Reshaping a nanobody against translation initiation factor IF-3

The starting design is a nanobody modelled against translation initiation factor IF-3 from candidate phyla bacteria. Its CDR1 loop lies along a target helix, CDR2 reaches over neighboring strands, and CDR3 touches the helix, the N-terminus and a loop that also meets the nanobody's framework.

Target sequence: MAVNEEIKAKKVRLIDAQGKQMGIFTREKALEIAQNEGLDLVEVAPQANPPVCRILDYGKFKYQLEKKRKKTRKKHASNTLKEIRLSYQIGDHDLQIKVRKVQQFLKEGHRVKLSIRFRGRENIYQEEGKHLLEKVVKEVEDIGKAEAAPSVSGRKMEQYLIPK

Starting nanobody: QVQLQESGGGLVQAGGSLRLSCTYSGQDDVIYLVGWFRQAPGKERETVATIFEIDDATQYADAVKGRFTISRDNAKDTVYLEMNSLKPEDTAVYYCASGFLDRRGRQLQNWGQGTQVTVSS

A model of the two together, with the target as the first chain:
């Protein structure tokens, strides 16, 4: 960000430290106002016409943004990948238990990996596995969506779901 | 990279109202400012309103002050522009834009595709 003397615009739209809109000023007057308060003039919207500048403590502002970045990373970490393993031979009762877990994870904001492991003849079981995954996706479609179609690698079929 | 999607544009009679919505997303980027901009045919794009993500501080262009309201809903990652007492001169394509910092701390902007607002007399 351009700060203080780094600001090149001749006129700026000024917002004070309390967030109050002050109007349009010359760069020099805006800088004088910031200096009289012991703060910085920061060009927060350089592509606006005129550019928008805000009076603030730039060190504190950077700290607040890094704190927000850390909070966003925690939200991402709580939105981790959850794996739900399915048998292609799963009974209806057990399937409903798995679907409820998928729904819970999606409601919590997690990415969900559905996986099926096959044994023996893959061709016969792949179609049953595909139908099973389609059923799960349909049952959670109000709160989640598939990232892509199921993928097969060796004896494993996988599909990823994300929250809507 | 921050992505933005506008909605809510349309045709309205003078004196009417519209509410624009802008949903935004980004992974490792830190959004610090969201705003609405507009461009009428043959004119430069102009700032309409901005809102700071840290403290909800707002800024309005003189032409819209008192008629338009910018607000945000943190739970939905959405910024709204409530436009009241619309005039034919408000006719423009309205864009949502964000100011953000990438993971290297660079100041970047990204823009939505725009939504048309037409105010008939």
């Amino acid at each position: 960000m351009a700060v203080n003397e780094e600001i090149k615009a001749k006129k700026v739209r000024l917002i004070d430290a309390q967030g109050k809109q002050m109007g349009i000023f010359t760069r020099e007057k805006a800088l004088e106002i910031a200096q009289n308060e012991g703060l910085d003039l920061v060009e927060v919207a350089p592509q606006a016409n005129p550019p928008v500048c805000r009076i603030l403590d730039y060190g504190k502002f950077k700290y607040q943004l890094e704190k927000k970045r850390k909070k966003t990373r925690k939200k991402h970490a709580s939105n981790t990948l959850k794996e739900i393993r399915l048998s292609y031979q799963i009974g209806d009762h057990d399937l409903q238990i798995k679907v409820r877990k998928v729904q819970q994870f999606l409601k919590e904001g997690h990415r969900v990996k559905l996986s099926i492991r096959f044994r023996g003849r893959e061709n016969i079981y792949q179609e049953e596995g595909k139908h099973l995954l389609e059923k799960v996706v349909k049952e959670v479609e109000d709160i989640g969506k598939a990232e892509a179609a199921p993928s097969v690698s060796g004896r494993k079929m996988e599909q990823y779901l994300i929250p809507k | 990279q921050v992505q933005l999607q506008e909605s809510g544009g349309g045709l309205v009679q003078a004196g009417g109202s519209l509410r624009l919505s802008c949903t935004y997303s980004g992974q490792d980027d830190v959004i610090y400012l969201v705003g609405w901009f507009r461009q009428a045919p043959g004119k430069e794009r102009e700032t309409v309103a901005t809102i700071f993500e840290i403290d909800d501080a707002t800024q309005y262009a003189d032409a819209v002050k008192g008629r338009f309201t910018i607000s945000r809903d943190n739970a939905k990652d959405t910024v709204y522009l409530e436009m009241n007492s619309l005039k034919p001169e408000d006719t423009a394509v309205y864009y949502c834009a964000s100011g953000f910092l990438d993971r290297r701390g660079r100041q970047l902007q990204n823009w939505g595709q725009g939504t048309q607002v037409t105010v008939s007399s």

Residues are numbered sequentially along each chain, not by an antibody scheme. All structures and binding effects here come from a prediction model, and none from an experiment. Each step alters the working design, meaning the best one so far.

1. What does E53D + A97T + G99T do? The binder's Glu53 forms a salt bridge with target Lys68, while Ala97 and Gly99 have no lasting target contact. Predicted binding is stronger, and this becomes the working design. Asp53 keeps the bridge and also rests against Lys68, Thr99 grazes target Val44, and Thr97 finds no partner. A snugger fit may help, but no single change can take the credit.

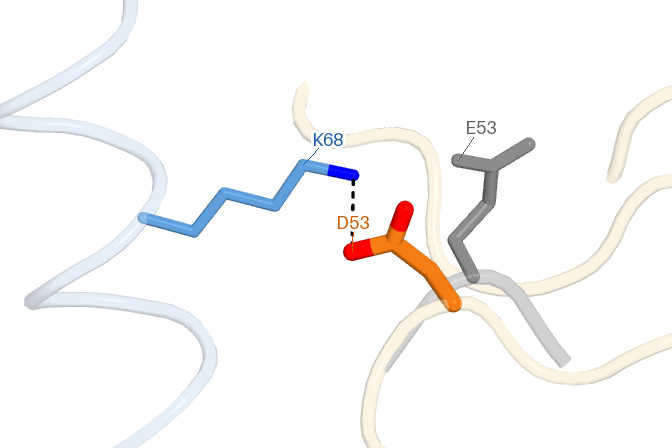
E53D beside target Lys68, with the old side chain gray, the new one orange and the target blue. In every panel, a dashed line is a polar contact in that particular model; the text counts only contacts that most of the models share.

2. How does I31Q + D55Y + T99M fare? The binder's Ile31 backbone hydrogen-bonds to target Lys68, Asp55 pairs with target Arg54, and Thr99 grazes target Val44. The calculation strongly disfavors the set, so it is dropped. Gln31 keeps the backbone bond and Met99 meets target Pro46, but Tyr55 only brushes the surface. Losing the salt bridge is a plausible cost, as is fitting in larger side chains.

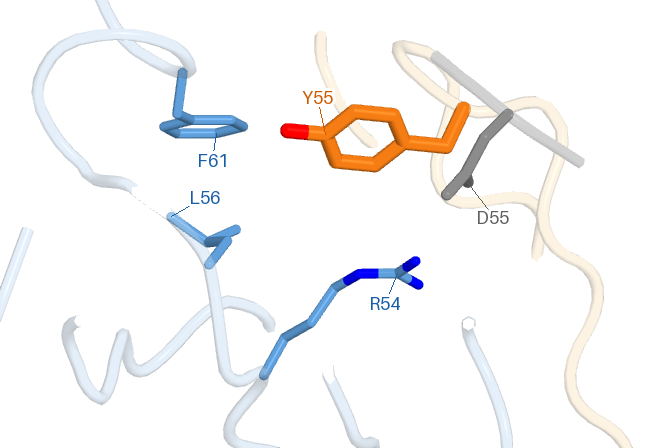
D55Y with target Arg54, Leu56 and Phe61.

3. What comes of V30T + T58N? The binder's Val30 lies against target Leu65, Lys68 and Arg69, and Thr58 skims target Gly19 and Gln21. Predicted binding is weaker, and neither change is kept. Thr30 retains only Arg69, while Asn58 stays peripheral. A hydroxyl probably suits the hydrocarbon parts of these helix side chains less well than valine's methyl does, though Asn58 may contribute.

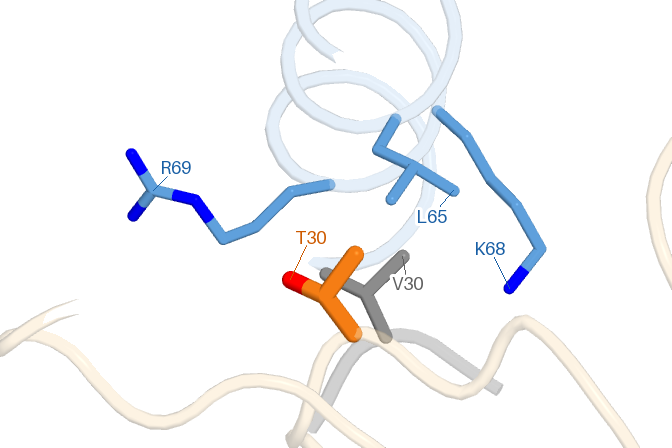
V30T with target Leu65, Lys68 and Arg69.

4. What happens with Y32A + R103D? The binder's Tyr32 sits among target Met1, Val44, Phe61 and Leu65 and hydrogen-bonds to the Val44 backbone, while Arg103 brushes target Arg69. The result is a far poorer predicted binder and is discarded. Ala32 hardly reaches the target, and Asp103 makes only glancing contact. Emptying the tyrosine's hydrophobic pocket is the likeliest cause.

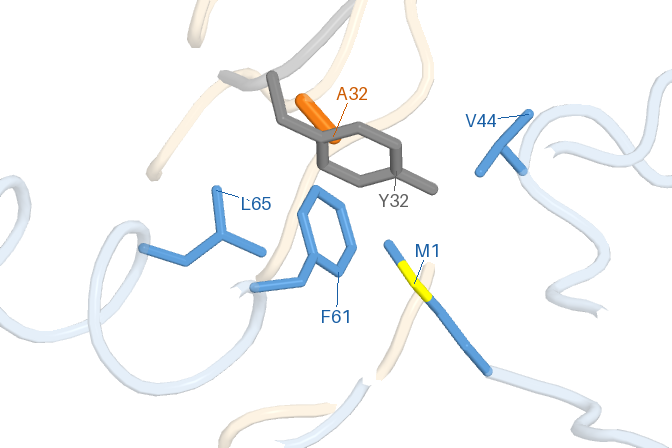
Y32A with target Met1, Val44, Phe61 and Leu65.

5. Where does I54L + D102T lead? The binder's Ile54 leans on target Phe61, and Asp102 makes a backbone hydrogen bond to target Arg69. Predicted binding is essentially unchanged, so the working design stands. Leu54 keeps Phe61 and adds target Gln64, while Thr102 loses the bond. Either both changes are mild or their effects cancel.

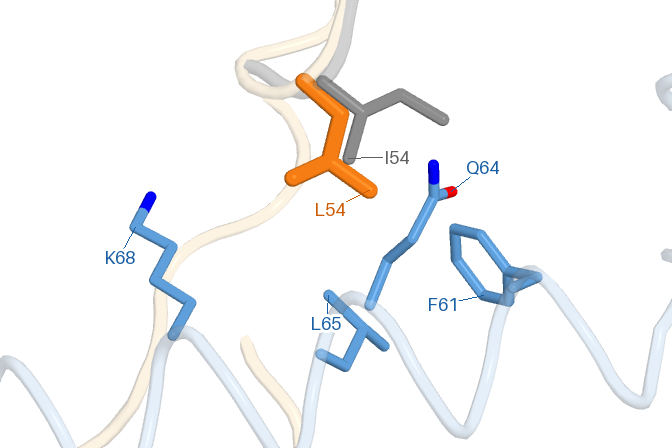
I54L with target Phe61, Gln64, Leu65 and Lys68.

6. What about Y32F alone? The binder's Tyr32 has its ring in the hydrophobic pocket and its hydroxyl on the backbone of target Val44. Predicted binding is reduced, and tyrosine stays. Phe32 touches the same residues but cannot make the hydrogen bond. Since only the hydroxyl differs, that bond very likely matters.

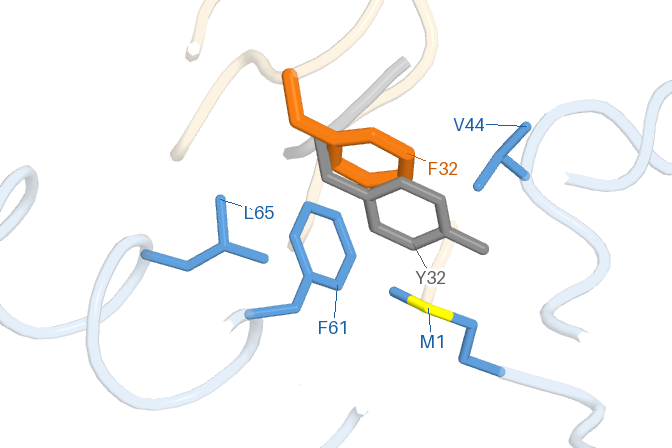
Y32F with target Met1, Val44, Phe61 and Leu65.

7. How does the interface respond to V30E + I54Y? The binder's Val30 contacts target Leu65, Lys68 and Arg69, and Ile54 contacts target Phe61. The pair is computed to be unfavorable and is set aside. Glu30 gains salt bridges to target Arg69 and Arg73 but leaves Leu65 and Lys68, and Tyr54 trades Phe61 for target Gln64. The new charge pairs apparently do not repay the lost nonpolar packing.

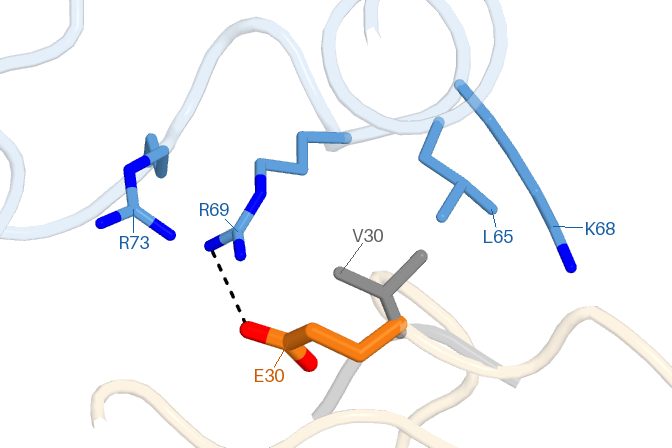
V30E with target Leu65, Lys68, Arg69 and Arg73.

8. What is the effect of L101G + D102E? The binder's Leu101 covers target Leu65, and the Asp102 backbone bonds to target Arg69. Predicted binding is much weaker, so both are rejected. Gly101 takes over the bond to Arg69, which Glu102 scarcely reaches, and Leu65 loses contact with binder positions 101 and 30. Since position 102 tolerates a change in step 5, suspicion falls on glycine, which removes a hydrophobic side chain and may loosen the loop.

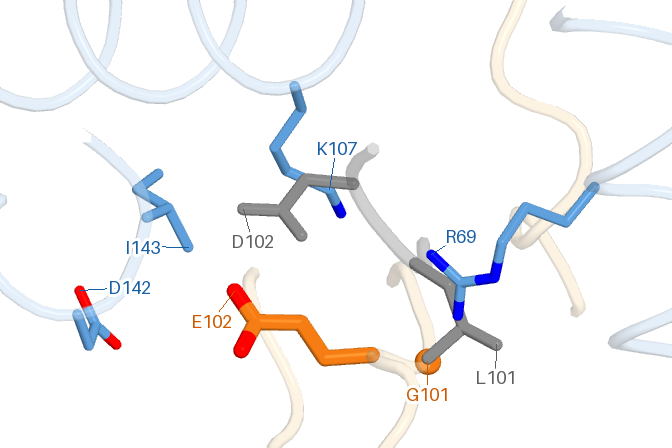
L101G + D102E, with the old binder laid onto the new pose and target Arg69, Lys107, Asp142 and Ile143 drawn.

9. What follows from G26H? The binder's Gly26 makes a backbone hydrogen bond to target His76. Predicted binding stays about the same, and glycine remains. His26 gives up that bond and lightly touches target Thr72, suggesting that this edge of the interface contributes little.

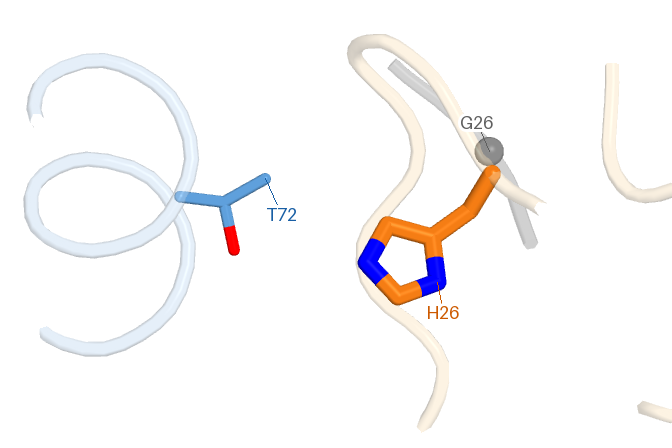
G26H with target Thr72.

10. How does D53E + A57V compare? The binder's Asp53 pairs with target Lys68, and Ala57 rests on target Gly19. The calculation has no real preference, so the working design holds. Glu53 keeps the salt bridge, and Val57 extends to target Ile15 and Arg54. Losses elsewhere, including binder Tyr32's contact with target Phe61, may offset the added packing.

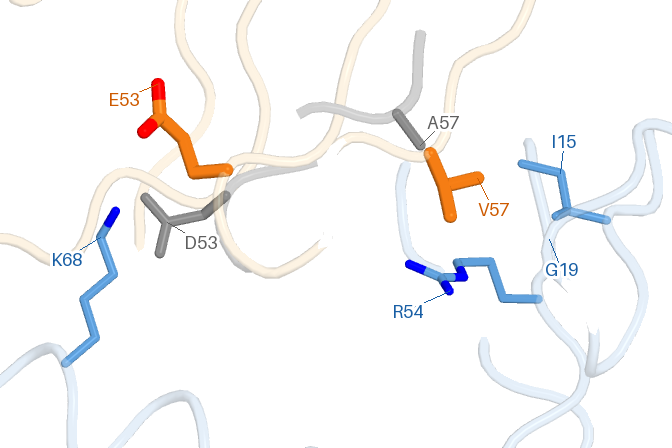
D53E + A57V with target Ile15, Gly19, Arg54 and Lys68.

11. What does G105N do? The binder's Gly105, in CDR3, has no consistent contact with the target. Predicted binding is improved, and the change joins the working design. Asn105 hydrogen-bonds to target Arg69. Its amide is a natural acceptor for arginine, and adding that bond without disturbing others probably explains the gain.

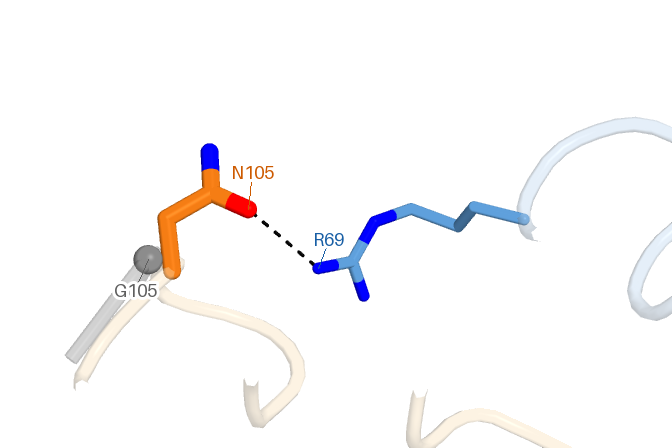
G105N with target Arg69, the old binder laid onto the new pose.

12. How does Y32F + V34L turn out? The binder's Tyr32 still fills its pocket and bonds to the target's Val44 backbone, while the binder's Val34 has no regular target partner. The pair is computed to be strongly unfavorable and is dropped. Phe32 again loses the hydrogen bond, and Leu34 stays off the target. The contacts do not explain why the penalty is larger than in step 6.

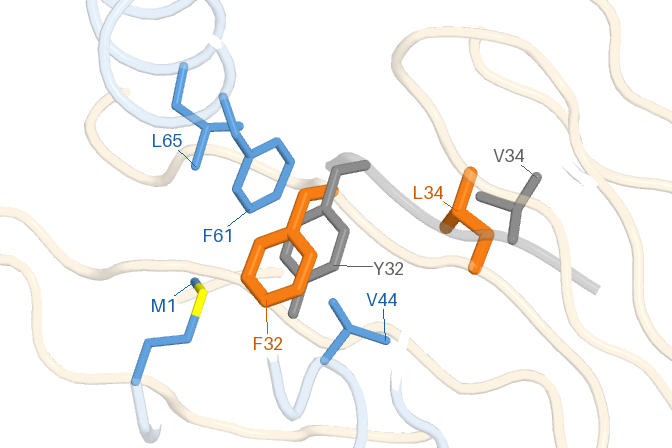
Y32F + V34L with target Met1, Val44, Phe61 and Leu65.

13. What about A57S + Q109G? The binder's Ala57 now only skims target Gln18, Gly19 and Arg54, and Gln109 lies against target Gln47. This is a better predicted binder, and both changes are carried forward. Ser57 settles on Gly19 and hydrogen-bonds to Arg54. Gly109 largely releases Gln47, while the binder's Phe37 meets target Gln47 and Ala48. The gain could come from the new bond, from room for the framework to approach, or both.

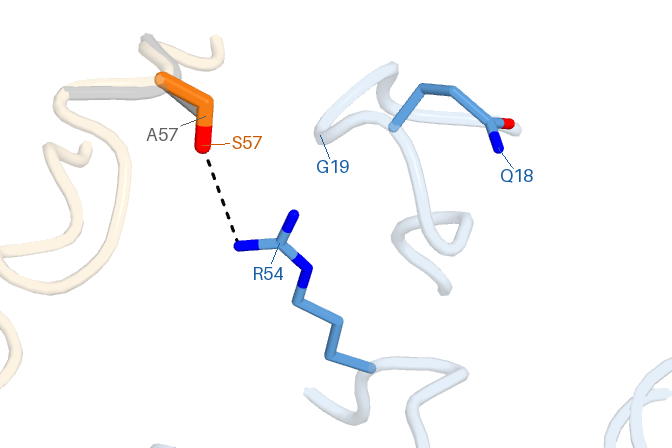
A57S with target Gln18, Gly19 and Arg54.

14. What results from D53L + I54L + T97H? The binder's Asp53 pairs with target Lys68, Ile54 touches target Phe61 and Gln64, and Thr97 now hydrogen-bonds to target Gln47. Predicted binding is roughly unchanged, and the set is not adopted. Leu53 and His97 lose their target contacts, while Leu54 and the binder's Val30 both gain target Leu65. Extra hydrophobic packing may compensate, or the lost polar contacts may be worth little.

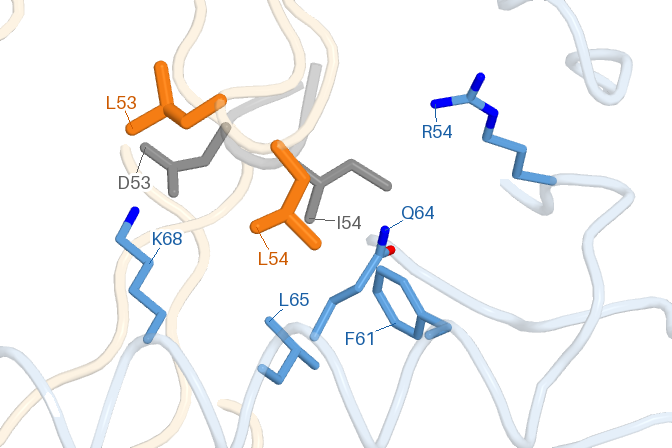
D53L + I54L with target Arg54, Phe61, Gln64, Leu65 and Lys68.

15. How does T58V fare? The binder's Thr58 has only a glancing contact with target Gly19. The change is computed to be about neutral, so threonine stays. Val58 touches Gly19 just as lightly, suggesting that the hydroxyl does little here.

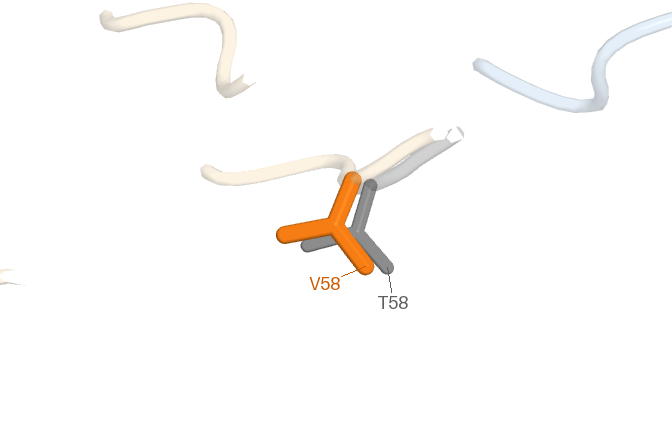
T58V, with no target residue near enough to be drawn.

The best design overall comes from step 13 and carries E53D + A57S + A97T + G99T + G105N + Q109G. It is a far better predicted binder than the starting nanobody, and its interface is modelled with confidence.

Final nanobody: QVQLQESGGGLVQAGGSLRLSCTYSGQDDVIYLVGWFRQAPGKERETVATIFDIDDSTQYADAVKGRFTISRDNAKDTVYLEMNSLKPEDTAVYYCTSTFLDRRNRQLGNWGQGTQVTVSS

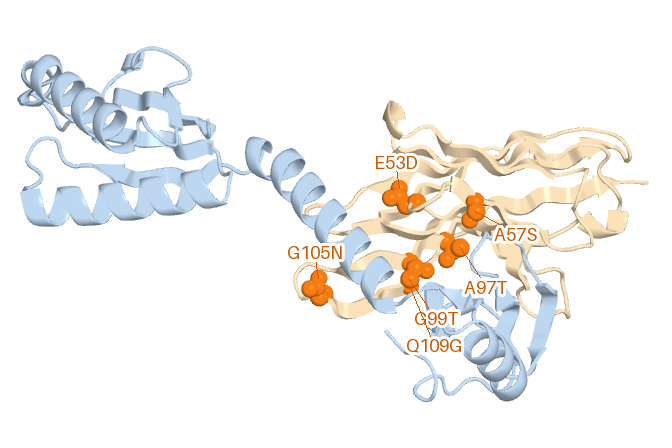
The whole final complex, with the target pale blue, the binder pale orange and side chains that differ from the start as orange spheres.

So what does this target want? The predictions most clearly favor tyrosine at binder position 32, with its ring against target Val44, Phe61 and Leu65 and its hydroxyl on the Val44 backbone. Around it they appear to prefer aliphatic side chains facing the target helix: Val30, Leu101, and isoleucine or leucine at 54.

Beyond that patch, they favor compact polar groups. The binder's Asn105, facing target Arg69, is the one gain shown in isolation. Combined changes also support Asp55 and Ser57 at target Arg54, and Thr97, Thr99 and Gly109 near the target stretch from Val44 to Ala48. An acid at binder position 53 complements target Lys68, but seems replaceable alongside other changes.

The calculations argue against removing the hydroxyl or ring of binder Tyr32. With less certainty, because these changes come in groups, they also disfavor a polar residue at 30, glycine at 101, and bulky tyrosine at 54 or 55.